Arg84 sat at the heart of the binding site on this target, an ASCH domain-containing protein from a Clostridiaceae bacterium. All three CDR loops of the starting nanobody reached that arginine, which shares its strand-rich surface with hydrophobic residues such as Ile68, Leu76 and Val81. Every structure and every change in binding described here was computed, not measured.

The target sequence: MIFDIKRWKQWRKSKPSEKETSKVYNSLKENPVLLSRLNGRQVKYVSLRKGMESSETIIGKDGVINVIDDTEIVILCNTKVVFRHRLDRLKADELMSLAGVNLRYKDEVTGEDMTVIAYYKYYRQ

The starting nanobody, numbered sequentially like the target: QVQLVESGGGLVQAGGSLRLSCAASGSTVSIKIVGWYRQAPGKQRELVAAILSDTLKVYADSVKGRFTISRDNAKNTVYLQMNSLKPGDTAVYYCNLQDFSGVTVKEYWGQGTQVTVSS

Modelled complex:
């Protein structure tokens, strides 16, 4: 297998100013690279931001991201589920700092745009 | 809306086995999170085991290797196989179902079933 060193160097060089690692997809289900990076990822805390609000509320600490059957994502914090959603109705993009991931969905009851932010415990392992 | 009925509890000698069942009615539960909790007299209710998918299961440290959670989606039933029972497993066991949509959860509890392990 031949590795494209030139493309990798360009990606690494542009990380802080570009969103190539969080390319827009219709849903997280269509992004297997990000799914692979998220599954099993340890997170130090999980927060929620509703609608256009700038404030975040912490909803869990010391968690793990789990991808189930390539259909759903679940975040467990100390054996407690704090977030579960279908991948095909969930949009995701990593933070510009690459220190976490935004998980975006529309609340099915209120219609409100919701953002769950999972902050990684460790950078790449 | 959702009703949970536990069964399979009883009196058993230490070292014995019991199989608890949690039958769900009133909704489709095949994808929901189902767990077993227990509460001994004077103690707080504690998680015993939960099943999030056929491949993702959670166990309390005190029951690992002895208890097994499983489900039968056709019967909307979750099982807790309890082997090598100890007197410390004596408690009321409650079935719990959590139906998440994002961060919002609807939670349902059964009435509980008594498990008594004699020495």
């Amino acid at each position: 297998m031949i590795f494209d060193i030139k493309r990798w160097k360009q990606w690494r060089k542009s990380k802080p100013s570009e969103k190539e690692t969080s390319k827009v997809y219709n849903s997280l289900k269509e992004n297997p690279v990000l799914l692979s990076r998220l599954n099993g990822r340890q997170v130090k805390y999980v927060s929620l931001r509703k609608g256009m609000e700038s404030s975040e509320t912490i909803i869990g600490k010391d968690g793990v991201i789990n991808v189930i059957d390539d259909t759903e994502i679940v975040i467990l914090c100390n054996t407690k589920v704090v977030f579960r959603h279908r991948l095909d109705r969930l949009k995701a993009d990593e933070l510009m700092s690459l220190a976490g991931v935004n998980l975006r969905y529309k609340d099915e009851v209120t219609g409100e745009d919701m953002t769950v932010i999972a902050y990684y415990k460790y950078y790449r392992q | 809306q959702v009703q949970l009925v536990e069964s399979g509890g009883g009196l058993v000698q230490a070292g014995g086995s019991l199989r608890l069942s949690c039958a769900a009615s009133g909704s489709t539960v095949s994808i929901k999170i189902v767990g077993w909790y227990r509460q001994a007299p004077g103690k707080q209710r504690e998680l015993v085991a939960a099943i999030l998918s056929d491949t993702l299961k959670v166990y309390a440290d005190s029951v690992k290797g002895r208890f097994t959670i499983s489900r039968d989606n056709a019967k909307n039933t979750v099982y807790l196989q309890m082997n090598s029972l100890k007197p410390g497993d004596t408690a009321v066991y409650y079935c719990n179902l959590q139906d998440f949509s994002g961060v919002t959860v609807k939670e349902y509890w059964g009435q509980g079933t008594q498990v008594t392990v004699s020495s």

Each round mutated the best design so far, the incumbent, and was compared with it.

Round one made S53F, L56W and S101Y, and the variant was predicted to bind far more weakly. In CDR2, Phe53 added the target's Glu72 to the serine's contact with Ile68, and Trp56 spread from Asn66 onto Ile68, Val74 and Leu76. In CDR3, Tyr101 hydrogen-bonded to the target's Glu108. The binder's Leu52 lost Val81, however, so the bulky rings may have disturbed an existing fit.

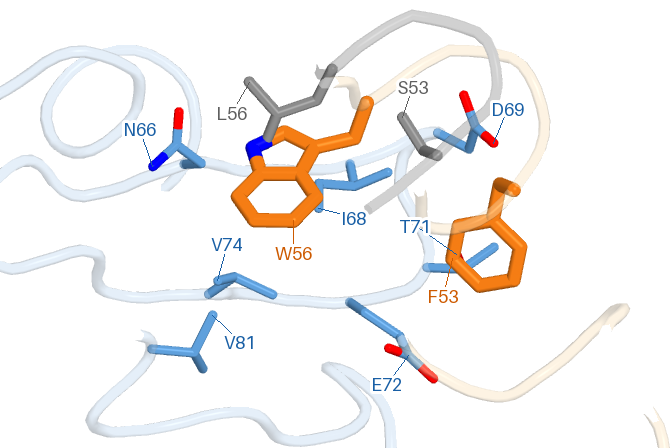
L56W and S53F near the target's Asn66, Ile68 and Glu72, with old side chains gray, new ones orange and target residues blue. Dashes in these pictures mark polar contacts in a single prediction; the description keeps to bonds found in a majority of the models.

With V58I, S101Y and T104Y in round two, the modelled grip was plainly looser. The longer Ile58 reached the target's Leu76 as well as Thr79. The tyrosines, replacing residues that had hardly met the target, lay against its Trp8 and Arg7, while the binder's Val103 lost its backbone hydrogen bond to the target's Tyr105.

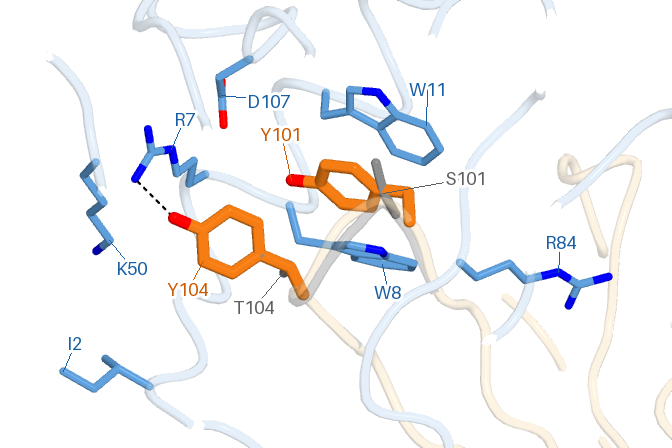
S101Y and T104Y by the target's Arg7 and Trp8, with the old binder overlaid on the new pose.

Round three brought L56E, F100D and S101T, and the binder was expected to bind far less tightly. No reliable complex emerged. Leu56 had rested on the target's Asn66, and Phe100 on Val81 and Arg84. An aspartate might seem a natural partner for arginine, but the new acids probably gave up useful nonpolar surface.

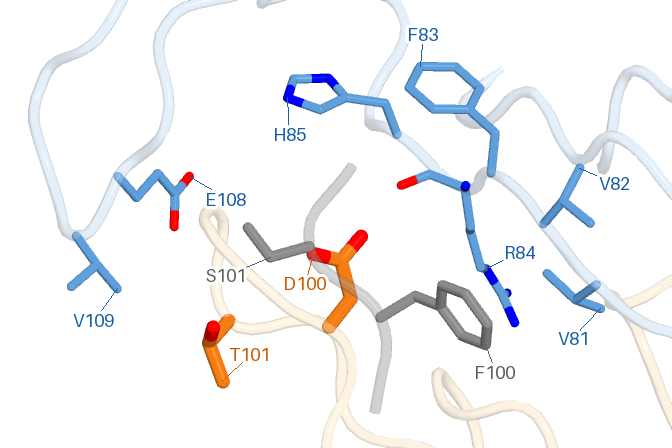
F100D and S101T near the target's Val81 and Arg84, with the variant overlaid on the earlier pose.

All told, round four's I31R, T104Y and V105S variant was predicted to bind more strongly, and it became the incumbent. Threonine 104 had only grazed the target's Asp107, whereas tyrosine lay against Asp107 and Met114 and hydrogen-bonded to Lys50, a job suited to a ring with a polar tip. Arg31 in CDR1 kept the backbone hydrogen bond to Arg84, and Ser105 made no lasting contact. The binder's Val103 again lost its bond to the target's Tyr105. No single mutation could claim the gain.

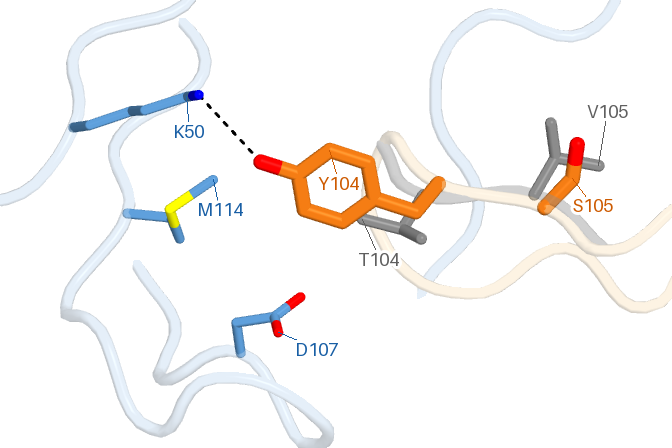
T104Y and V105S beside the target's Lys50, Asp107 and Met114.

Once R31T, S53N and V103L were made in round five, the predicted grip was far looser, and the binder could not be placed with confidence. Arg31 had bonded to the target's Arg84, Ser53 had touched Ile68, and Val103 had sat against Leu48. Even conservative swaps may misfit snug spots, though the culprit was unclear.

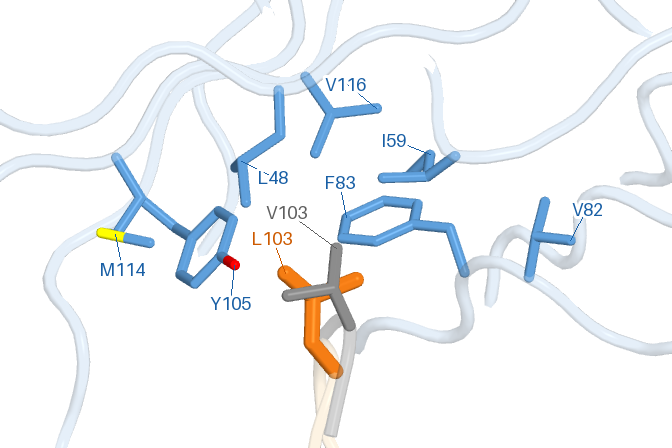
V103L near the target's Leu48, Ile59 and Tyr105.

With round six's L52I, L56M and G102L, binding was expected to be much weaker, again without a dependable structure. The two CDR2 leucines had covered the target's hydrophobic patch around Leu76, and Gly102 had bonded backbone to backbone with Arg84. Such a close approach may leave little room for a leucine side chain.

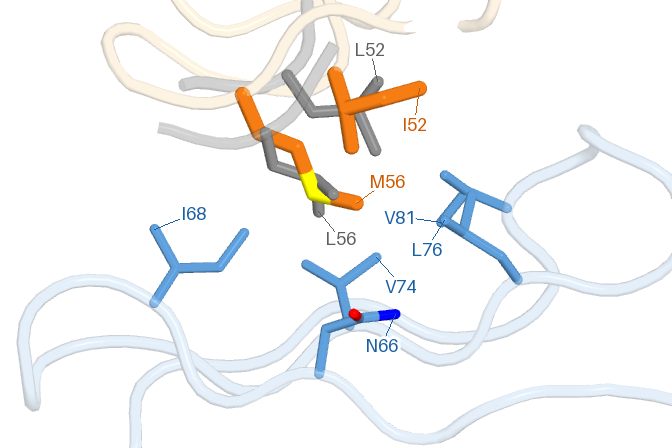
L52I and L56M over the target's Ile68, Leu76 and Val81.

Round seven's variant, R31N, F100A and V103M, was computed to bind far more weakly. Its pose was uncertain, leaving only the old contacts as a guide. Phe100 had by now stretched along the target from Val81 to Arg84, a span alanine could hardly cover, and methionine put a long, flexible chain where compact Val103 had met Leu48.

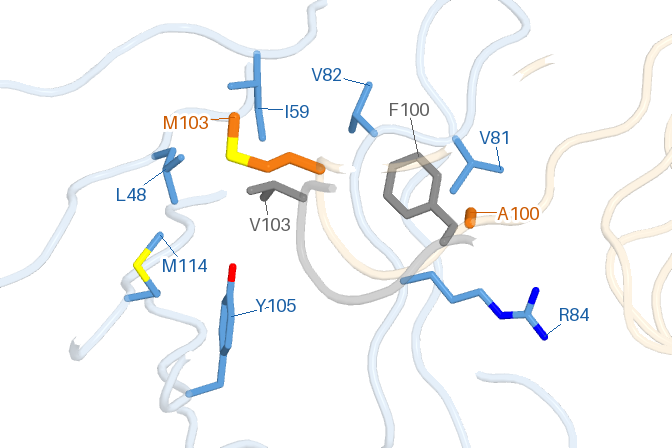
V103M and F100A near the target's Leu48, Val81 and Arg84.

Round eight made F100L, G102S and Y104R, and the modelled hold was far looser, with no trustworthy pose. Leucine lacked the flat face Phe100 had offered the target, and serine added a side chain at the backbone link to Arg84. Arginine put a positive charge where Tyr104 had bonded to the target's positive Lys50. Any of these could have hurt.

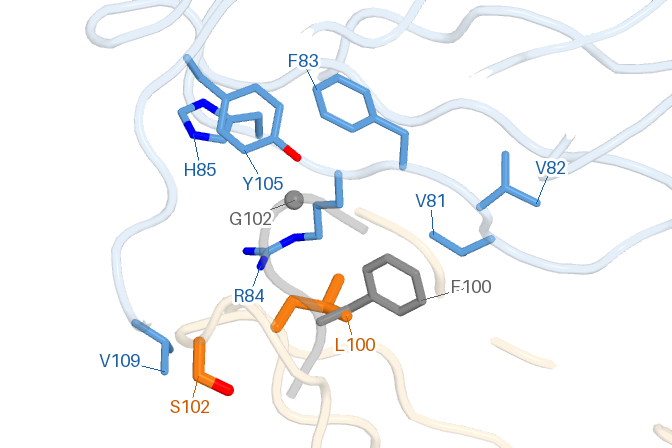
F100L and G102S along the target's Val81 to His85, with the variant overlaid on the earlier pose.

With I33T, V58I and K106Y in round nine, the binder was expected to bind more tightly, and it took over as incumbent. Position 33 in CDR1 traded a nonpolar contact with the target's Val81 for a hydrogen bond to Arg84, which threonine's hydroxyl makes possible. Ile58 again added Leu76, and Tyr106 found Lys15 where lysine had had no steady partner. Although Phe100 lost the target's Val82, the binder gained backbone hydrogen bonds from Lys32 to Arg84 and from Val103 to Tyr105.

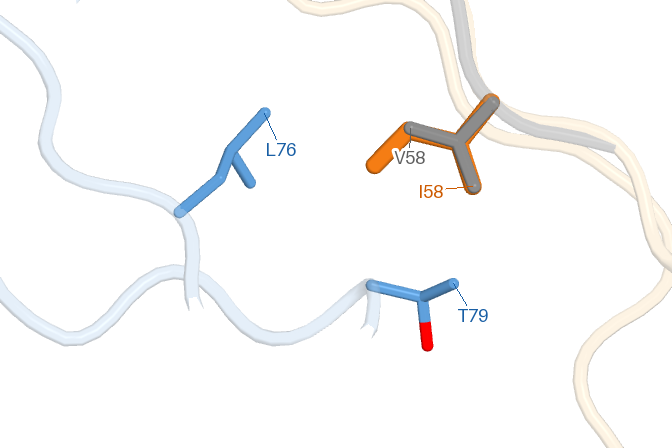
V58I against the target's Leu76 and Thr79, with the old binder overlaid on the new pose.

Round ten's L52V, F100Y and V103G variant bound far more weakly in the prediction. The shorter Val52 no longer reached the target's Leu76, Tyr100 slid from Val81 toward Val82 and Phe83, and Gly103 all but abandoned Leu48 and Tyr105. The pose shifted, and despite new hydrogen bonds elsewhere, the binder's Lys32 and Gly102 lost theirs to Arg84. Trimming the hydrophobic side chains plausibly unseated the loops.

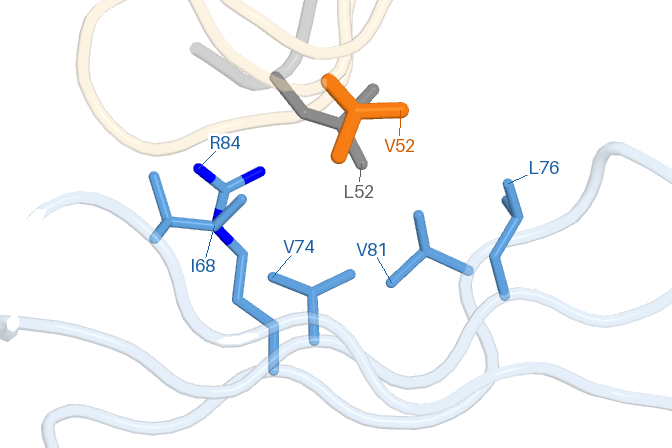
L52V among the target's Val74, Leu76 and Val81.

After round eleven restored starting residues with Y104T, S105V and Y106K, the predicted grip was about as tight as the incumbent's, and the incumbent stayed. Thr104 gave up the target's Lys50 and Met114, and Lys106 gave up Lys15. Those tyrosine contacts evidently mattered less than they appeared to, hinting that the earlier gains owed more to Arg31, Thr33 or Ile58.

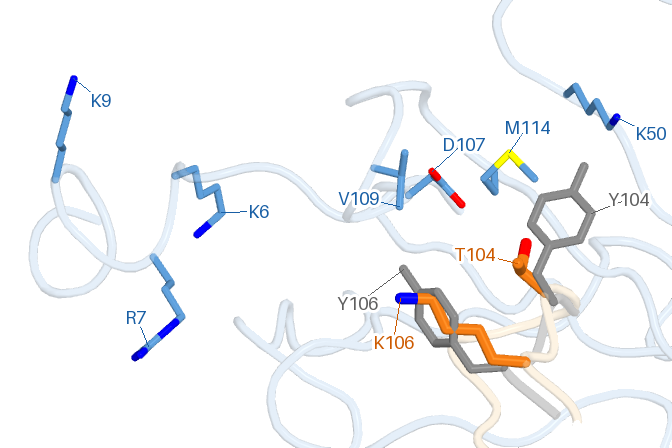
Y104T and Y106K near the target's Lys50, Asp107 and Met114.

With S30I, D54E and S101Y in round twelve, tighter binding was expected, and the variant became the incumbent. Positions 30 and 54 had no steady target contact before or after. Ser101 had merely skimmed the target, while Tyr101 settled against its Asp107 and Val109. That makes the ring a likely contributor, but it had also featured in two losing variants, with different partners, so its value may depend on its surroundings.

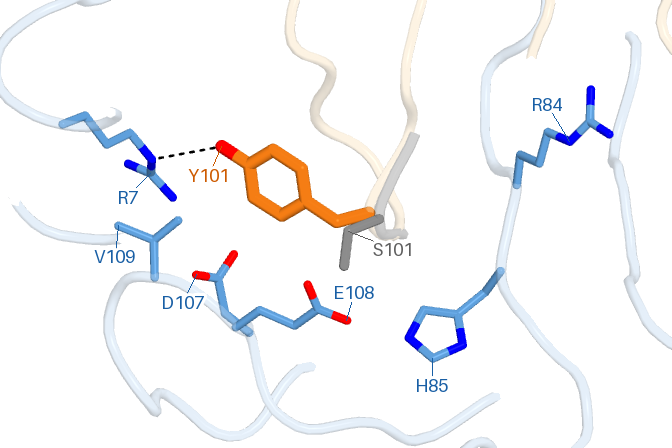
S101Y beside the target's Asp107 and Val109.

Round thirteen's S53T, E107N and Y108D variant was predicted to bind far more weakly. The binder's positions 107 and 108 stayed clear of the target, but Thr53 largely lost the serine's contact with Ile68 and the pose moved. The binder's Lys32 and Leu52 lost backbone bonds to Arg84, and Arg31 left the target's Glu72 for Arg84, gaining a backbone bond but bringing like charges together. The added methyl at 53, or an indirect effect on CDR3, might have been responsible.

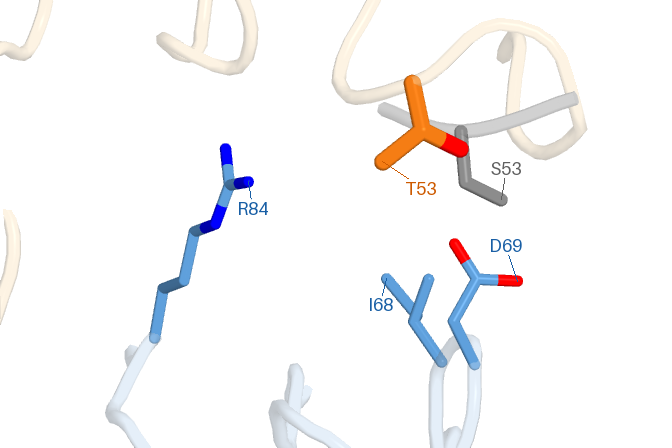
S53T near the target's Ile68, Asp69 and Arg84.

Once L52R, S105G and Y106Q were made in round fourteen, the computed grip was far looser and no convincing complex formed. The two CDR3 positions had offered little contact. Leu52, however, had nestled against the target's Val74, Leu76 and Val81, a greasy spot near Arg84 that probably suited a positive charge poorly.

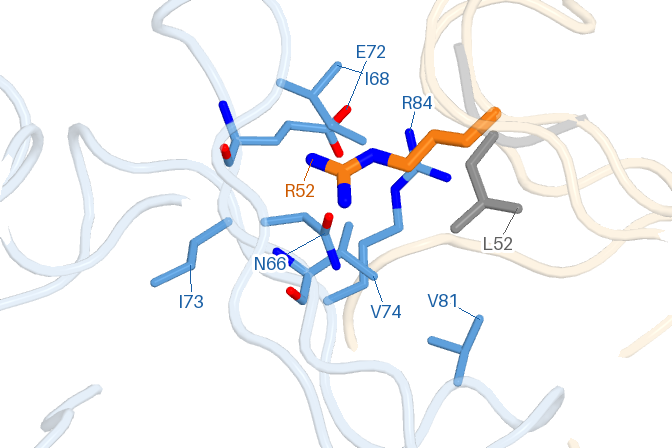
L52R by the target's Val74, Val81 and Arg84, with the variant overlaid on the earlier pose.

With S53V, L56M and Y104R in round fifteen, the binder was expected to bind far less tightly. Val53 moved from the target's Ile68 to Val74, and Met56 kept Leu76 but lost Asn66 and Ile68. Arg104 exchanged Lys50 and Met114 for Val109 and a salt bridge with Asp107. That apparently could not offset the losses, which included the hydrogen bonds from the binder's Lys32 and Thr33 to Arg84.

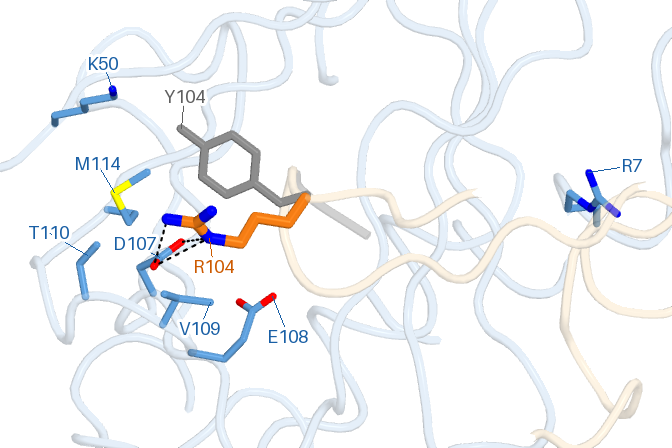
Y104R near the target's Lys50, Asp107 and Val109.

The best design overall came from round twelve and carried S30I, I31R, I33T, D54E, V58I, S101Y, T104Y, V105S and K106Y. It had a confidently modelled interface and was predicted to bind far more strongly than the start.

Its sequence: QVQLVESGGGLVQAGGSLRLSCAASGSTVIRKTVGWYRQAPGKQRELVAAILSETLKIYADSVKGRFTISRDNAKNTVYLQMNSLKPGDTAVYYCNLQDFYGVYSYEYWGQGTQVTVSS

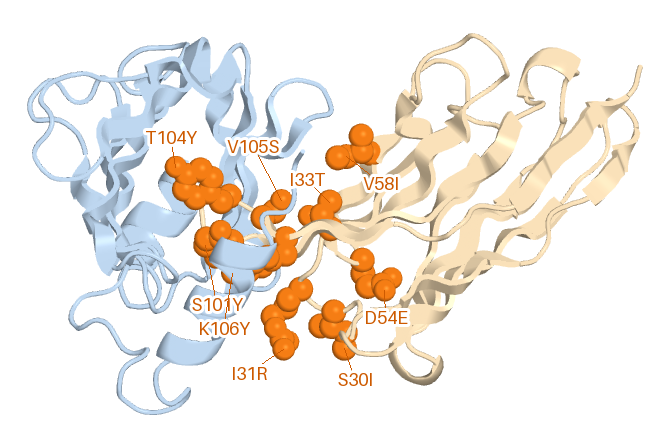
The final complex, with the target pale blue, the binder pale orange and side chains that differ from the start as orange spheres.

The predictions favored a binder that surrounds the target's Arg84 with hydrogen bonds, from Thr33 and through backbone links at Lys32, Leu52 and Gly102. They favored aliphatic side chains over the target's hydrophobic patch from Ile68 to Val81, namely Leu52, Leu56 and Ile58, with a small serine at 53 and Arg31 against the target's Glu72. In CDR3 they favored phenylalanine at 100 over Val81 and Arg84, glycine at 102, compact valine at 103 against Leu48, and perhaps tyrosine at 101. The tyrosines at 104 and 106 looked optional.

Every variant that altered binder position 52, 53, 56, 100, 102 or 103 fared far worse in the predictions, though always with other mutations alongside. The patterns to avoid appeared to be charge or extra bulk on the hydrophobic patch, shrunken nonpolar anchors, and new contacts bought at the expense of the bonds to Arg84.